The target is a GNAT family acetyltransferase from Actinomycetota: MTPRILTLADAPDLAHAILPLLAGSWPAYMLDGIPGHGLDIAALLLAAPQYQVLLVEGDDLLAAGLSVPLRWDITRDELPKGWDDAVVRSAKLIAAGDAADTVCALSITMAPAAAGRGLSATMIAELKSNAARAGAQALVVPVRPMLKHSYPLIPMADYIGWRDASGRMFDPWLRVHLDAGAQLAGVAEASMTITGNVAAWSEWTGLALPGSGDYVIPGALAPLHVDVHTDTGIYVEPNVWMINPIGN

The starting binder is a nanobody: QVQLQESGGGLVQAGGSLRLSCAASGNTFGDSLNGWYRQAPGKEREFVASILDDSNIDYADSVKGRFTISRDNAKNTVYLQMNSLKPEDTAVYYCAVDMGPFSPGGPSKSYWGQGTQVTVSS

Predicted complex (target, then binder):
């Protein structure tokens, strides 16, 4: 059976399936922590339903490719600082009714039934195609490298320089993007920021956090910074900006 | 939770062949990186091969040309075809799955099998 490709604008009733899909895959601190962008992501995505690409098989939502419109004047402007900044800029652009020239992918999330079917590459291609239909000149992506969580103490700027024995990009997911024609534009060092108190971070990570310092936490791309004197834990996630030019 | 079930290990003469299988079950999110690692007695675990898709396959130098990794997506199973086996290939072979970070909010997680013994006799 071949999955069907829709947008949320084409099938508004599928909005109810998106949040459960995200909640099933996202860690507790991303759901319950204080995000650096300060916005309601669900409200933002619903305000731009034509940018939310859905992969459906029968009655089942297999995947959601979530994206937002941006304006990025490459002649003068830099890319957003990262994921949080892209969200903030997109919200302002939508509220002002300004025209977009760029689309920023925020998430590709897969249902369990979609695993191992190569649908992540399909979703990237569909996000590019949807951005082209929207008149965008580029699809920009703040990519989480696939293996970075195994090297959380290595700065991302150093990690993206790693190569395998054949001289190819070390990270398999960055390599998929490069092989598809994307350009690596740099590191977003502070792409996402999540804040919470020490007790919340202890609950979310399952770790005792008895003192101030940097902690390796499961699945994260960088350490969690804990300050027991201010009762604060701050996680700052780096991402890698990948630019996919879209032909005129 | 991903559960990994390895099979196909055993005793084989030098120059022979074996095919290892790793079947993954349970809840998996997004595409995954499937890998094989091995550990000989008294040595550190070493990388053997990995596959993300048909264009993203890696091998350790010591096995290139002799071993082939493949994946059957319909069966959620990864294979390691091992040809021209040498006594130096004797090890416990582990399959591993790294679930991809395709969602910016999702943590990456590694799962490991219990291992299967491969013994190559001279």
């Amino acid at each position: 059976m071949t999955p069907r490709i829709l947008t949320l604008a084409d099938a508004p009733d599928l909005a109810h399936a998106i949040l459960p899909l995200l909640a099933g895959s996202w860690p507790a601190y991303m759901l319950d922590g204080i995000p650096g962008h300060g916005l309601d992501i669900a409200a933002l995505l619903l305000a731009a339903p034509q940018y939310q690409v859905l992969l459906v098989e029968g009655d089942d939502l297999l995947a959601a490719g979530l994206s937002v419109p941006l304006r990025w004047d490459i002649t003068r402007d830099e890319l957003p600082k990262g994921w949080d900044d892209a969200v903030v800029r997109s919200a302002k652009l939508i509220a002002a009714g300004d025209a977009a020239d760029t689309v920023c992918a925020l998430s590709i999330t897969m249902a369990p039934a979609a695993a191992g079917r190569g649908l992540s590459a399909t979703m990237i291609a569909e996000l590019k195609s949807n951005a082209a239909r929207a008149g965008a000149q580029a699809l920009v992506v703040p990519v989480r490298p696939m293996l970075k969580h195994s090297y959380p103490l290595i700065p991302m700027a150093d990690y993206i320089g790693w190569r395998d024995a054949s001289g190819r990009m070390f990270d398999p997911w960055l390599r998929v993007h490069l092989d598809a024609g994307a350009q690596l534009a740099g590191v977003a060092e502070a792409s996402m920021t999540i804040t919470g108190n020490v007790a919340a971070w202890s609950e979310w990570t399952g770790l005792a956090l008895p003192g101030s310092g940097d902690y390796v936490i499961p699945g994260a791309l960088a350490p969690l910074h804990v300050d027991v004197h201010t009762d604060t834990g701050i996680y700052v996630e780096p991402n890698v900006w990948m630019i996919n030019p879209i032909g005129n | 939770q991903v559960q990994l079930q390895e099979s196909g290990g055993g005793l084989v003469q030098a120059g022979g062949s074996l095919r290892l299988s790793c079947a993954a079950s349970g809840n998996t999110f997004g595409d995954s990186l499937n890998g094989w690692y091995r550990q000989a007695p008294g040595k550190e675990r070493e990388f053997v091969a990995s596959i993300l898709d048909d264009s993203n396959i890696d091998y350790a130098d010591s096995v290139k040309g002799r071993f082939t990794i493949s994946r059957d997506n319909a069966k959620n199973t990864v294979y390691l075809q091992m040809n021209s086996l040498k006594p130096e290939d004797t090890a416990v072979y582990y399959c591993a799955v790294d679930m991809g970070p395709f969602s910016p909010g999702g943590p990456s997680k590694s799962y490991w099998g219990q291992g299967t013994q491969v013994t190559v006799s001279s």

Residues are numbered sequentially along each chain, without an antibody numbering scheme. None of these binders has been made or assayed; all structures and binding effects are predictions.

The site combines nonpolar target residues, including Trp83, Met146, Leu147, Pro172 and Trp173, with polar ones such as Ser107, Arg144, His149 and Arg175. The nanobody reaches it through all three binding loops, CDR1 to CDR3. Each mutant is compared with the baseline, the best design so far.

## Mutant 1: Leu33 and Ser110

Leu33 to Phe in CDR1 is paired with Ser110 to Phe in CDR3. The leucine rests against the target's Met146, Leu147 and Pro172, while the serine grazes its His149. For this binder, the pair is predicted to hinder binding severely.

No reliable complex emerges, and the baseline stays. An aromatic ring may be too bulky at either position, but we cannot tell which.

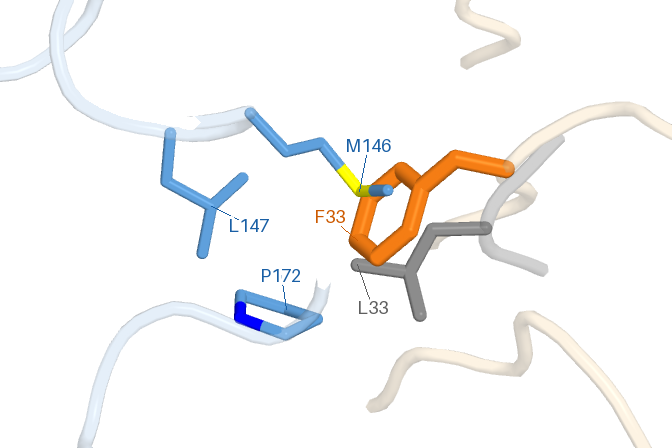
Leu33 to Phe, with the old side chain gray, the new one orange, and target residues Met146, Leu147 and Pro172 blue. Here and below, any dashes link polar atoms that lie close in one sampled model; only those that persist from model to model count as bonds in the text.

## Mutant 2: Ser103 and Gly106

Ser103 to Thr and Gly106 to Thr both lie in CDR3. The serine only brushes the target's Trp26, Arg144 and strand residues 107 to 109; the glycine backbone hydrogen-bonds to Arg144. The computed result is much tighter binding, and both substitutions enter the baseline.

Thr103 packs against the target's Trp26 and Ser107, hydrogen-bonding to Ser107 and the Ile108 backbone. Thr106 keeps the Arg144 bond and adds contact with Pro27. Between them, binder Gly105 gains backbone hydrogen bonds to target Tyr29 and Glu237. Branched threonine may both fill space and steady the loop, though neither substitution can be credited alone.

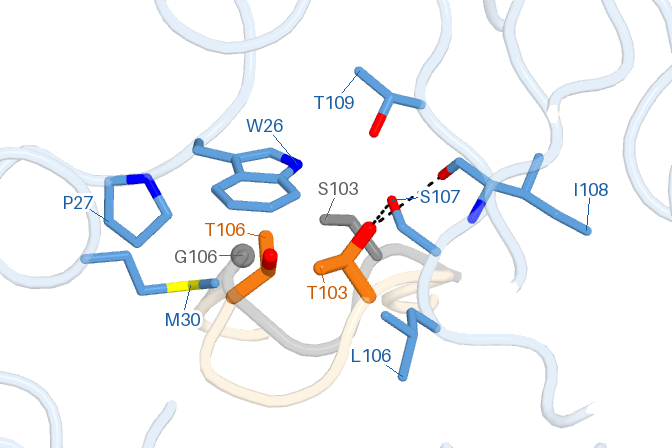
Ser103 to Thr and Gly106 to Thr, with target residues including Trp26, Pro27, Ser107 and Ile108.

## Mutant 3: Asp58

Asp58 to Arg reverses a CDR2 charge. The aspartate forms a salt bridge with the target's Arg175 but also lies near its like-charged Asp164. Modelled with the target, this mutant appears a far weaker binder and is dropped.

Its placement is uncertain. Turning the attraction to Arg175 into repulsion probably outweighs any relief near Asp164.

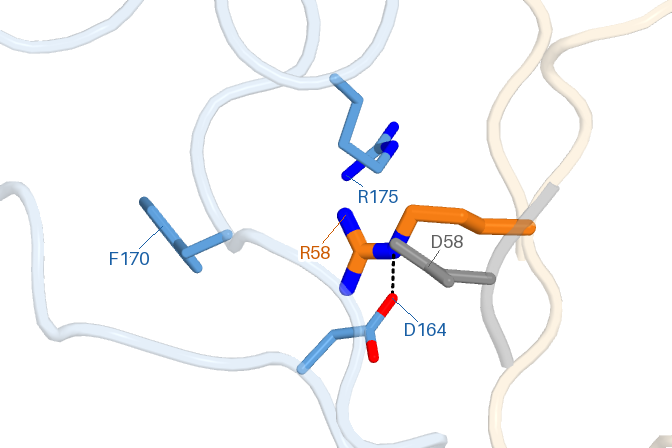
Asp58 to Arg, with target Asp164, Phe170 and Arg175.

## Mutant 4: Phe29 and Phe102

Phe29 to Ser in CDR1 accompanies Phe102 to Met in CDR3. Phe29 skims the target's Gly116. Phe102 packs against its Ile108, Ser120 and Trp173 and shares a backbone hydrogen bond with Ile108. Computationally, the mutant binds very unfavorably compared with the baseline, which stands.

There is no dependable pose to inspect. Serine might undermine the shape of CDR1, but the two effects cannot be separated.

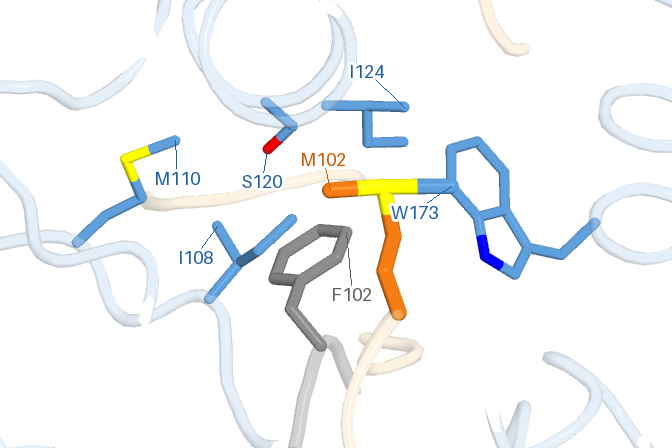
Phe102 to Met, with target residues including Ile108, Ser120 and Trp173.

## Mutant 5: Phe29

Phe29 to Leu changes only the CDR1 residue that skims target Gly116. With leucine, the binder is expected to hold the target about as firmly, so the baseline keeps Phe29.

Leu29 makes no lasting target contact. Binder Asp31 now meets Gly116, while Thr28 loses its hydrogen bond there. The aromatic ring seems dispensable when another hydrophobic side chain replaces it.

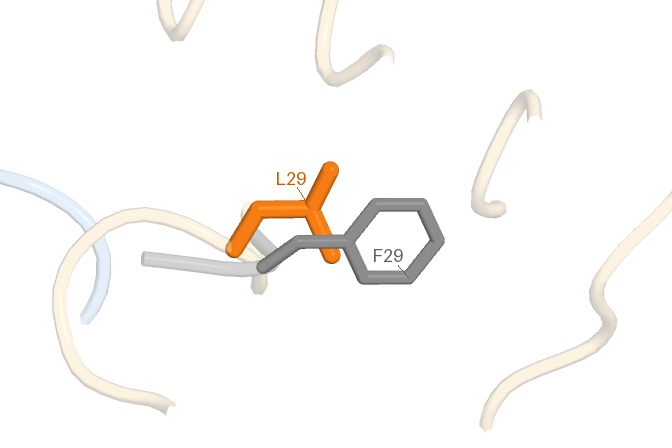
Phe29 to Leu, with no target residue near enough to draw.

## Mutant 6: Gly105

Gly105 to Tyr adds a ring where the CDR3 backbone hydrogen-bonds to the target's Tyr29 and Glu237. In this mutant, predicted recognition is poorer than in the baseline, and glycine stays.

The tyrosine packs against target Trp26, Met30 and Met192, but both backbone bonds disappear. Binder Thr103 also loses its Trp26 contact and Ser107 hydrogen bond. The new packing apparently fails to repay the disturbance to the loop.

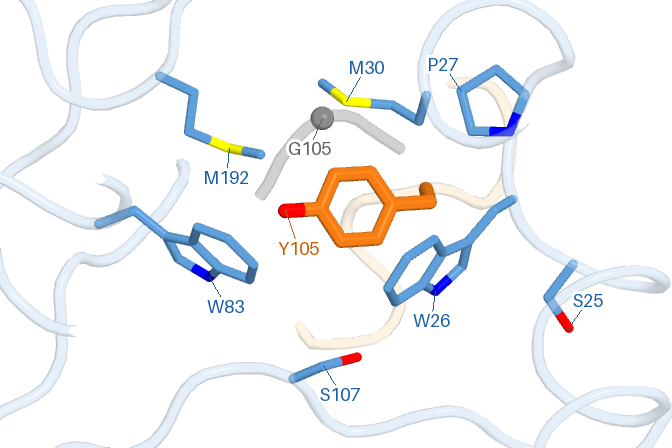
Gly105 to Tyr, the old binder overlaid on the new pose, with target residues including Trp26, Met30 and Met192.

## Mutant 7: Gly105

Gly105 to Asn puts a smaller, polar side chain at the same link to target Tyr29 and Glu237. The substitution is predicted to hinder binding greatly and is discarded.

Asn105 meets target Trp26, but the same hydrogen bonds vanish, and binder Phe102 loses its packing against Ile108. Since both replacements do harm, this turn probably needs glycine's compactness or backbone freedom.

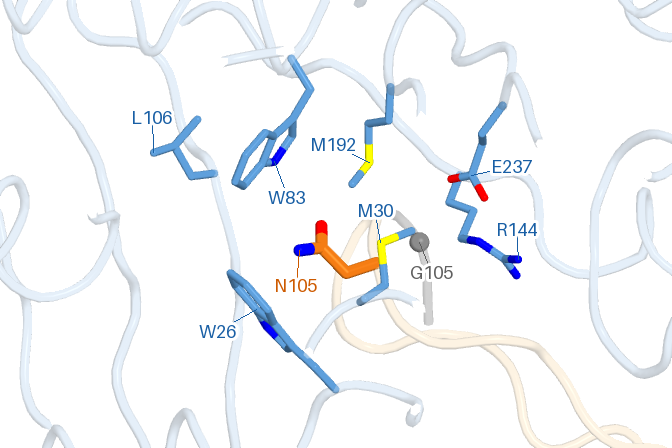
Gly105 to Asn, with target residues including Trp26, Trp83 and Glu237.

## Mutant 8: Ser110

Ser110 to Thr adds a methyl group to a CDR3 residue that, in the current baseline, hydrogen-bonds to target His149. The computation gives essentially unaltered binding, and serine is retained.

Thr110 only brushes the target's His149 and Ser150. Binder Lys64 gains a hydrogen bond to target Ser166, while Thr103 loses its bond to Ile108. These changes may offset one another.

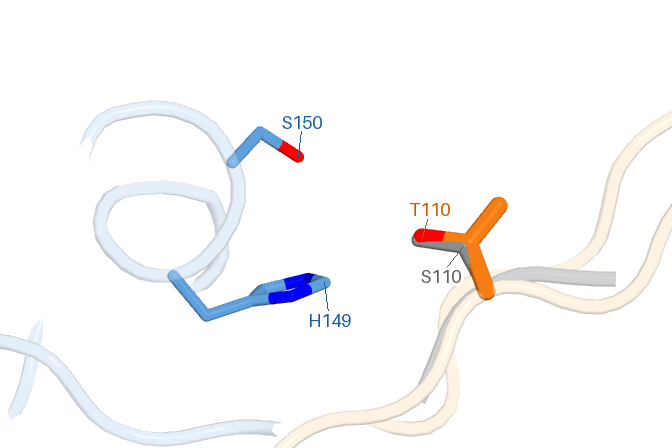
Ser110 to Thr, with target His149 and Ser150.

## Mutant 9: Gly100

Gly100 to Leu enlarges a CDR3 residue that scarcely reaches target Met146. In the modelled complex, this mutant appears a stronger binder, and it becomes the baseline.

Leu100 packs against the target's Met146 and Trp173, as does binder Pro101 now. Leucine probably covers hydrophobic surface that glycine leaves unused.

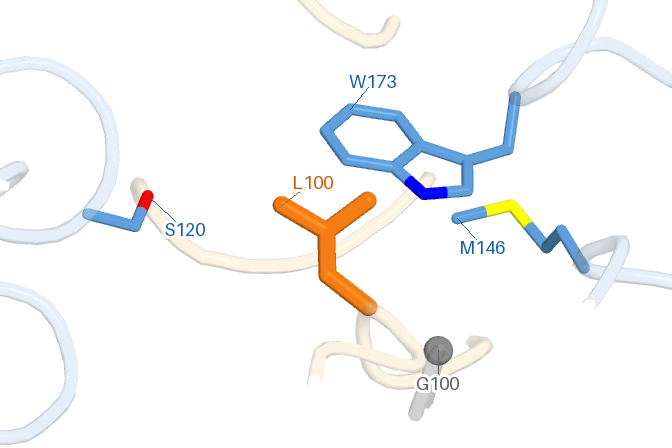
Gly100 to Leu, with target Ser120, Met146 and Trp173.

## Mutant 10: Phe102

Phe102 to Glu puts a charge in place of the CDR3 ring lying against target Ile108, Ser120 and Trp173. Computationally, the mutant binds comparably to the baseline, which keeps phenylalanine.

Glu102 gives up that packing, hydrogen-bonds to target Ser25 and preserves the backbone bond with Ile108. The new polar contact may compensate, or the backbone may matter more here than the ring.

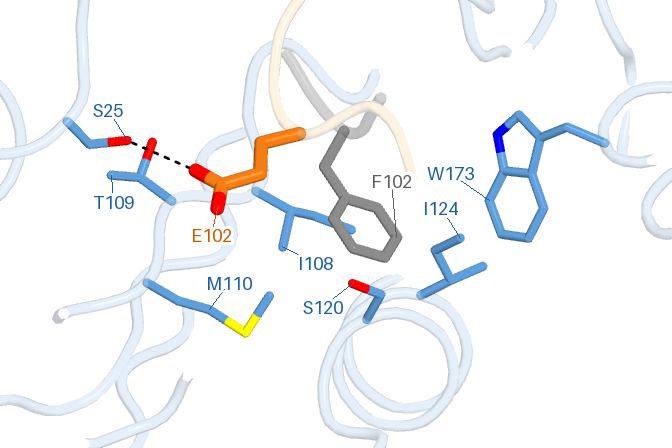
Phe102 to Glu, with target residues including Ser25, Ile108 and Trp173.

## Mutant 11: Pro107

Pro107 to Phe replaces a CDR3 proline nestled against the target's Pro27 and Gly219. With phenylalanine, the binder is predicted to hold the target far less firmly, and proline stays.

Phe107 keeps both contacts and adds target Pro218. However, binder Thr103 loses its bond to target Ser107, and Pro104 leaves Pro142 and Asn239. Proline's rigidity likely helps position the rest of the loop.

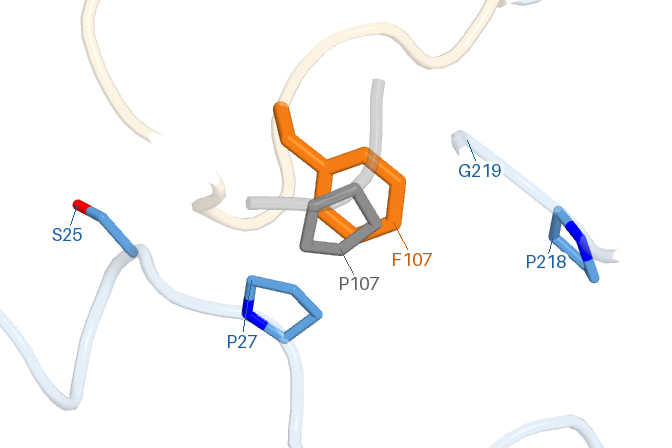
Pro107 to Phe, the old binder overlaid on the new pose, with target Ser25, Pro27, Pro218 and Gly219.

## Mutant 12: Phe29 and Leu33

Phe29 to Tyr and Leu33 to Thr both make CDR1 more polar. Phe29 grazes target Gly116, and Leu33 lies against Met146 and Pro172. Predicted recognition is much poorer than in the baseline, so neither is kept.

The mutant finds no credible pose. Leucine may fit its nonpolar patch better than either threonine or phenylalanine, but position 33 never changes alone, so this remains tentative.

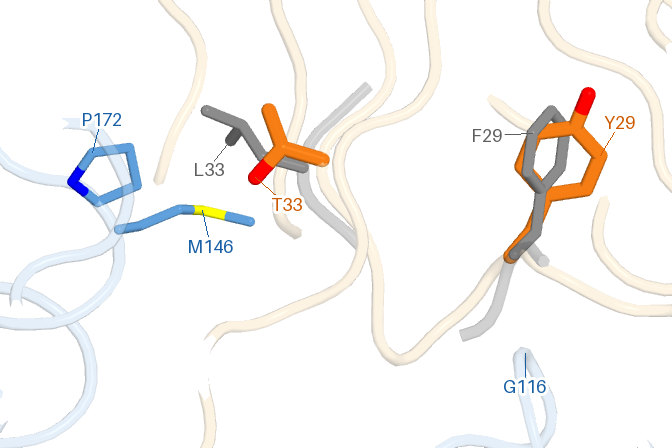
Leu33 to Thr and Phe29 to Tyr, with target Gly116, Met146 and Pro172.

## Mutant 13: Pro101

Pro101 to Ser replaces a CDR3 proline that contacts the target's Arg144, Met146 and Trp173. For this binder, the substitution is predicted to help binding, and it joins the baseline.

Ser101 hydrogen-bonds to Arg144. Binder Leu52 gains packing against Met146, and Asp98 takes over from Ser110 in bonding to target His149. A small polar residue plausibly suits the arginine, with Leu100 already covering the nonpolar neighbors.

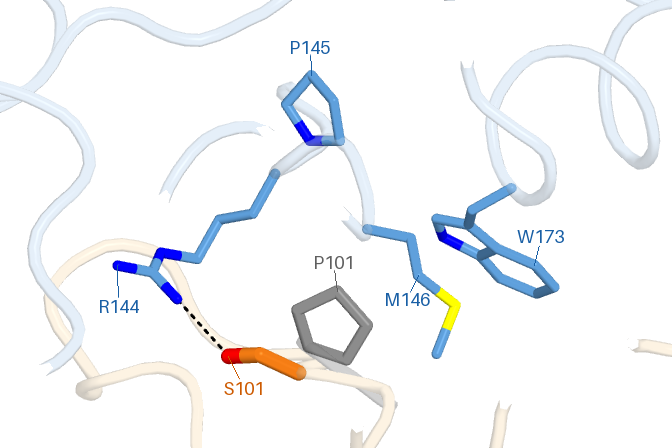
Pro101 to Ser, with target Arg144, Pro145, Met146 and Trp173.

## Mutant 14: Asp98

Asp98 to His alters a CDR3 residue that touches target Leu147 and hydrogen-bonds to His149. Computed binding is about the same, and aspartate remains.

His98 packs against the target's Met146 and Leu147 but lacks the His149 bond. Binder Leu33 and Leu52 lose some packing, while Asp31 gains bonds to the target backbone. The exchange seems roughly even.

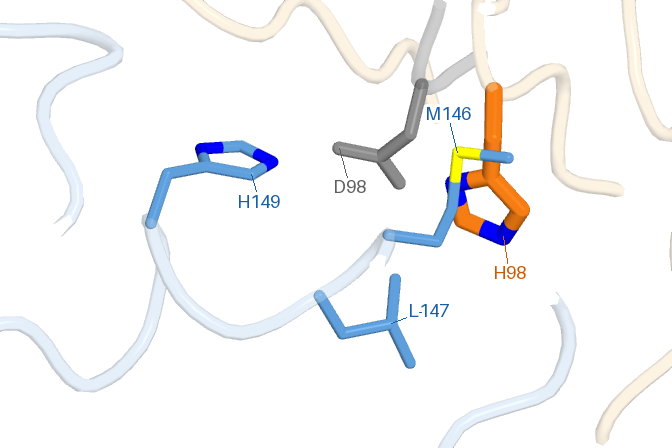
Asp98 to His, with target Met146, Leu147 and His149.

## What the predictions favor

The best design is mutant 13, which carries Gly100 to Leu, Pro101 to Ser, Ser103 to Thr and Gly106 to Thr. It has a confidently modelled interface and far better predicted binding than the starting nanobody.

Its sequence is: QVQLQESGGGLVQAGGSLRLSCAASGNTFGDSLNGWYRQAPGKEREFVASILDDSNIDYADSVKGRFTISRDNAKNTVYLQMNSLKPEDTAVYYCAVDMLSFTPGTPSKSYWGQGTQVTVSS

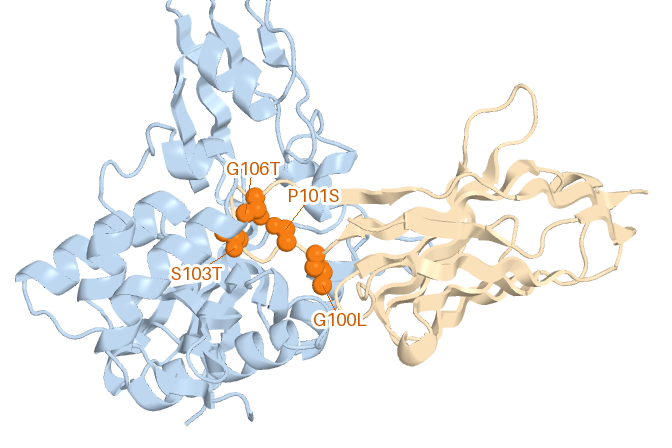
The final complex, with the target pale blue, the binder pale orange and the substituted side chains as orange spheres.

CDR3 carries most of the interface. The predictions favor a hydrophobic side chain at binder position 100 against target Met146 and Trp173, a small polar one at 101 for Arg144, and the threonine pair at 103 and 106 beside Trp26, Pro27 and Ser107. They also favor keeping Gly105, Pro107, the acidic Asp58 opposite target Arg175 and, less certainly, Leu33. Positions 29, 98, 102 and 110 each tolerate a substitution without clear gain.

The changes to avoid are a positive charge at 58, a side chain at 105 and an aromatic ring at 107. In these models, added packing is a poor trade when it disrupts the hydrogen bonds anchoring CDR3.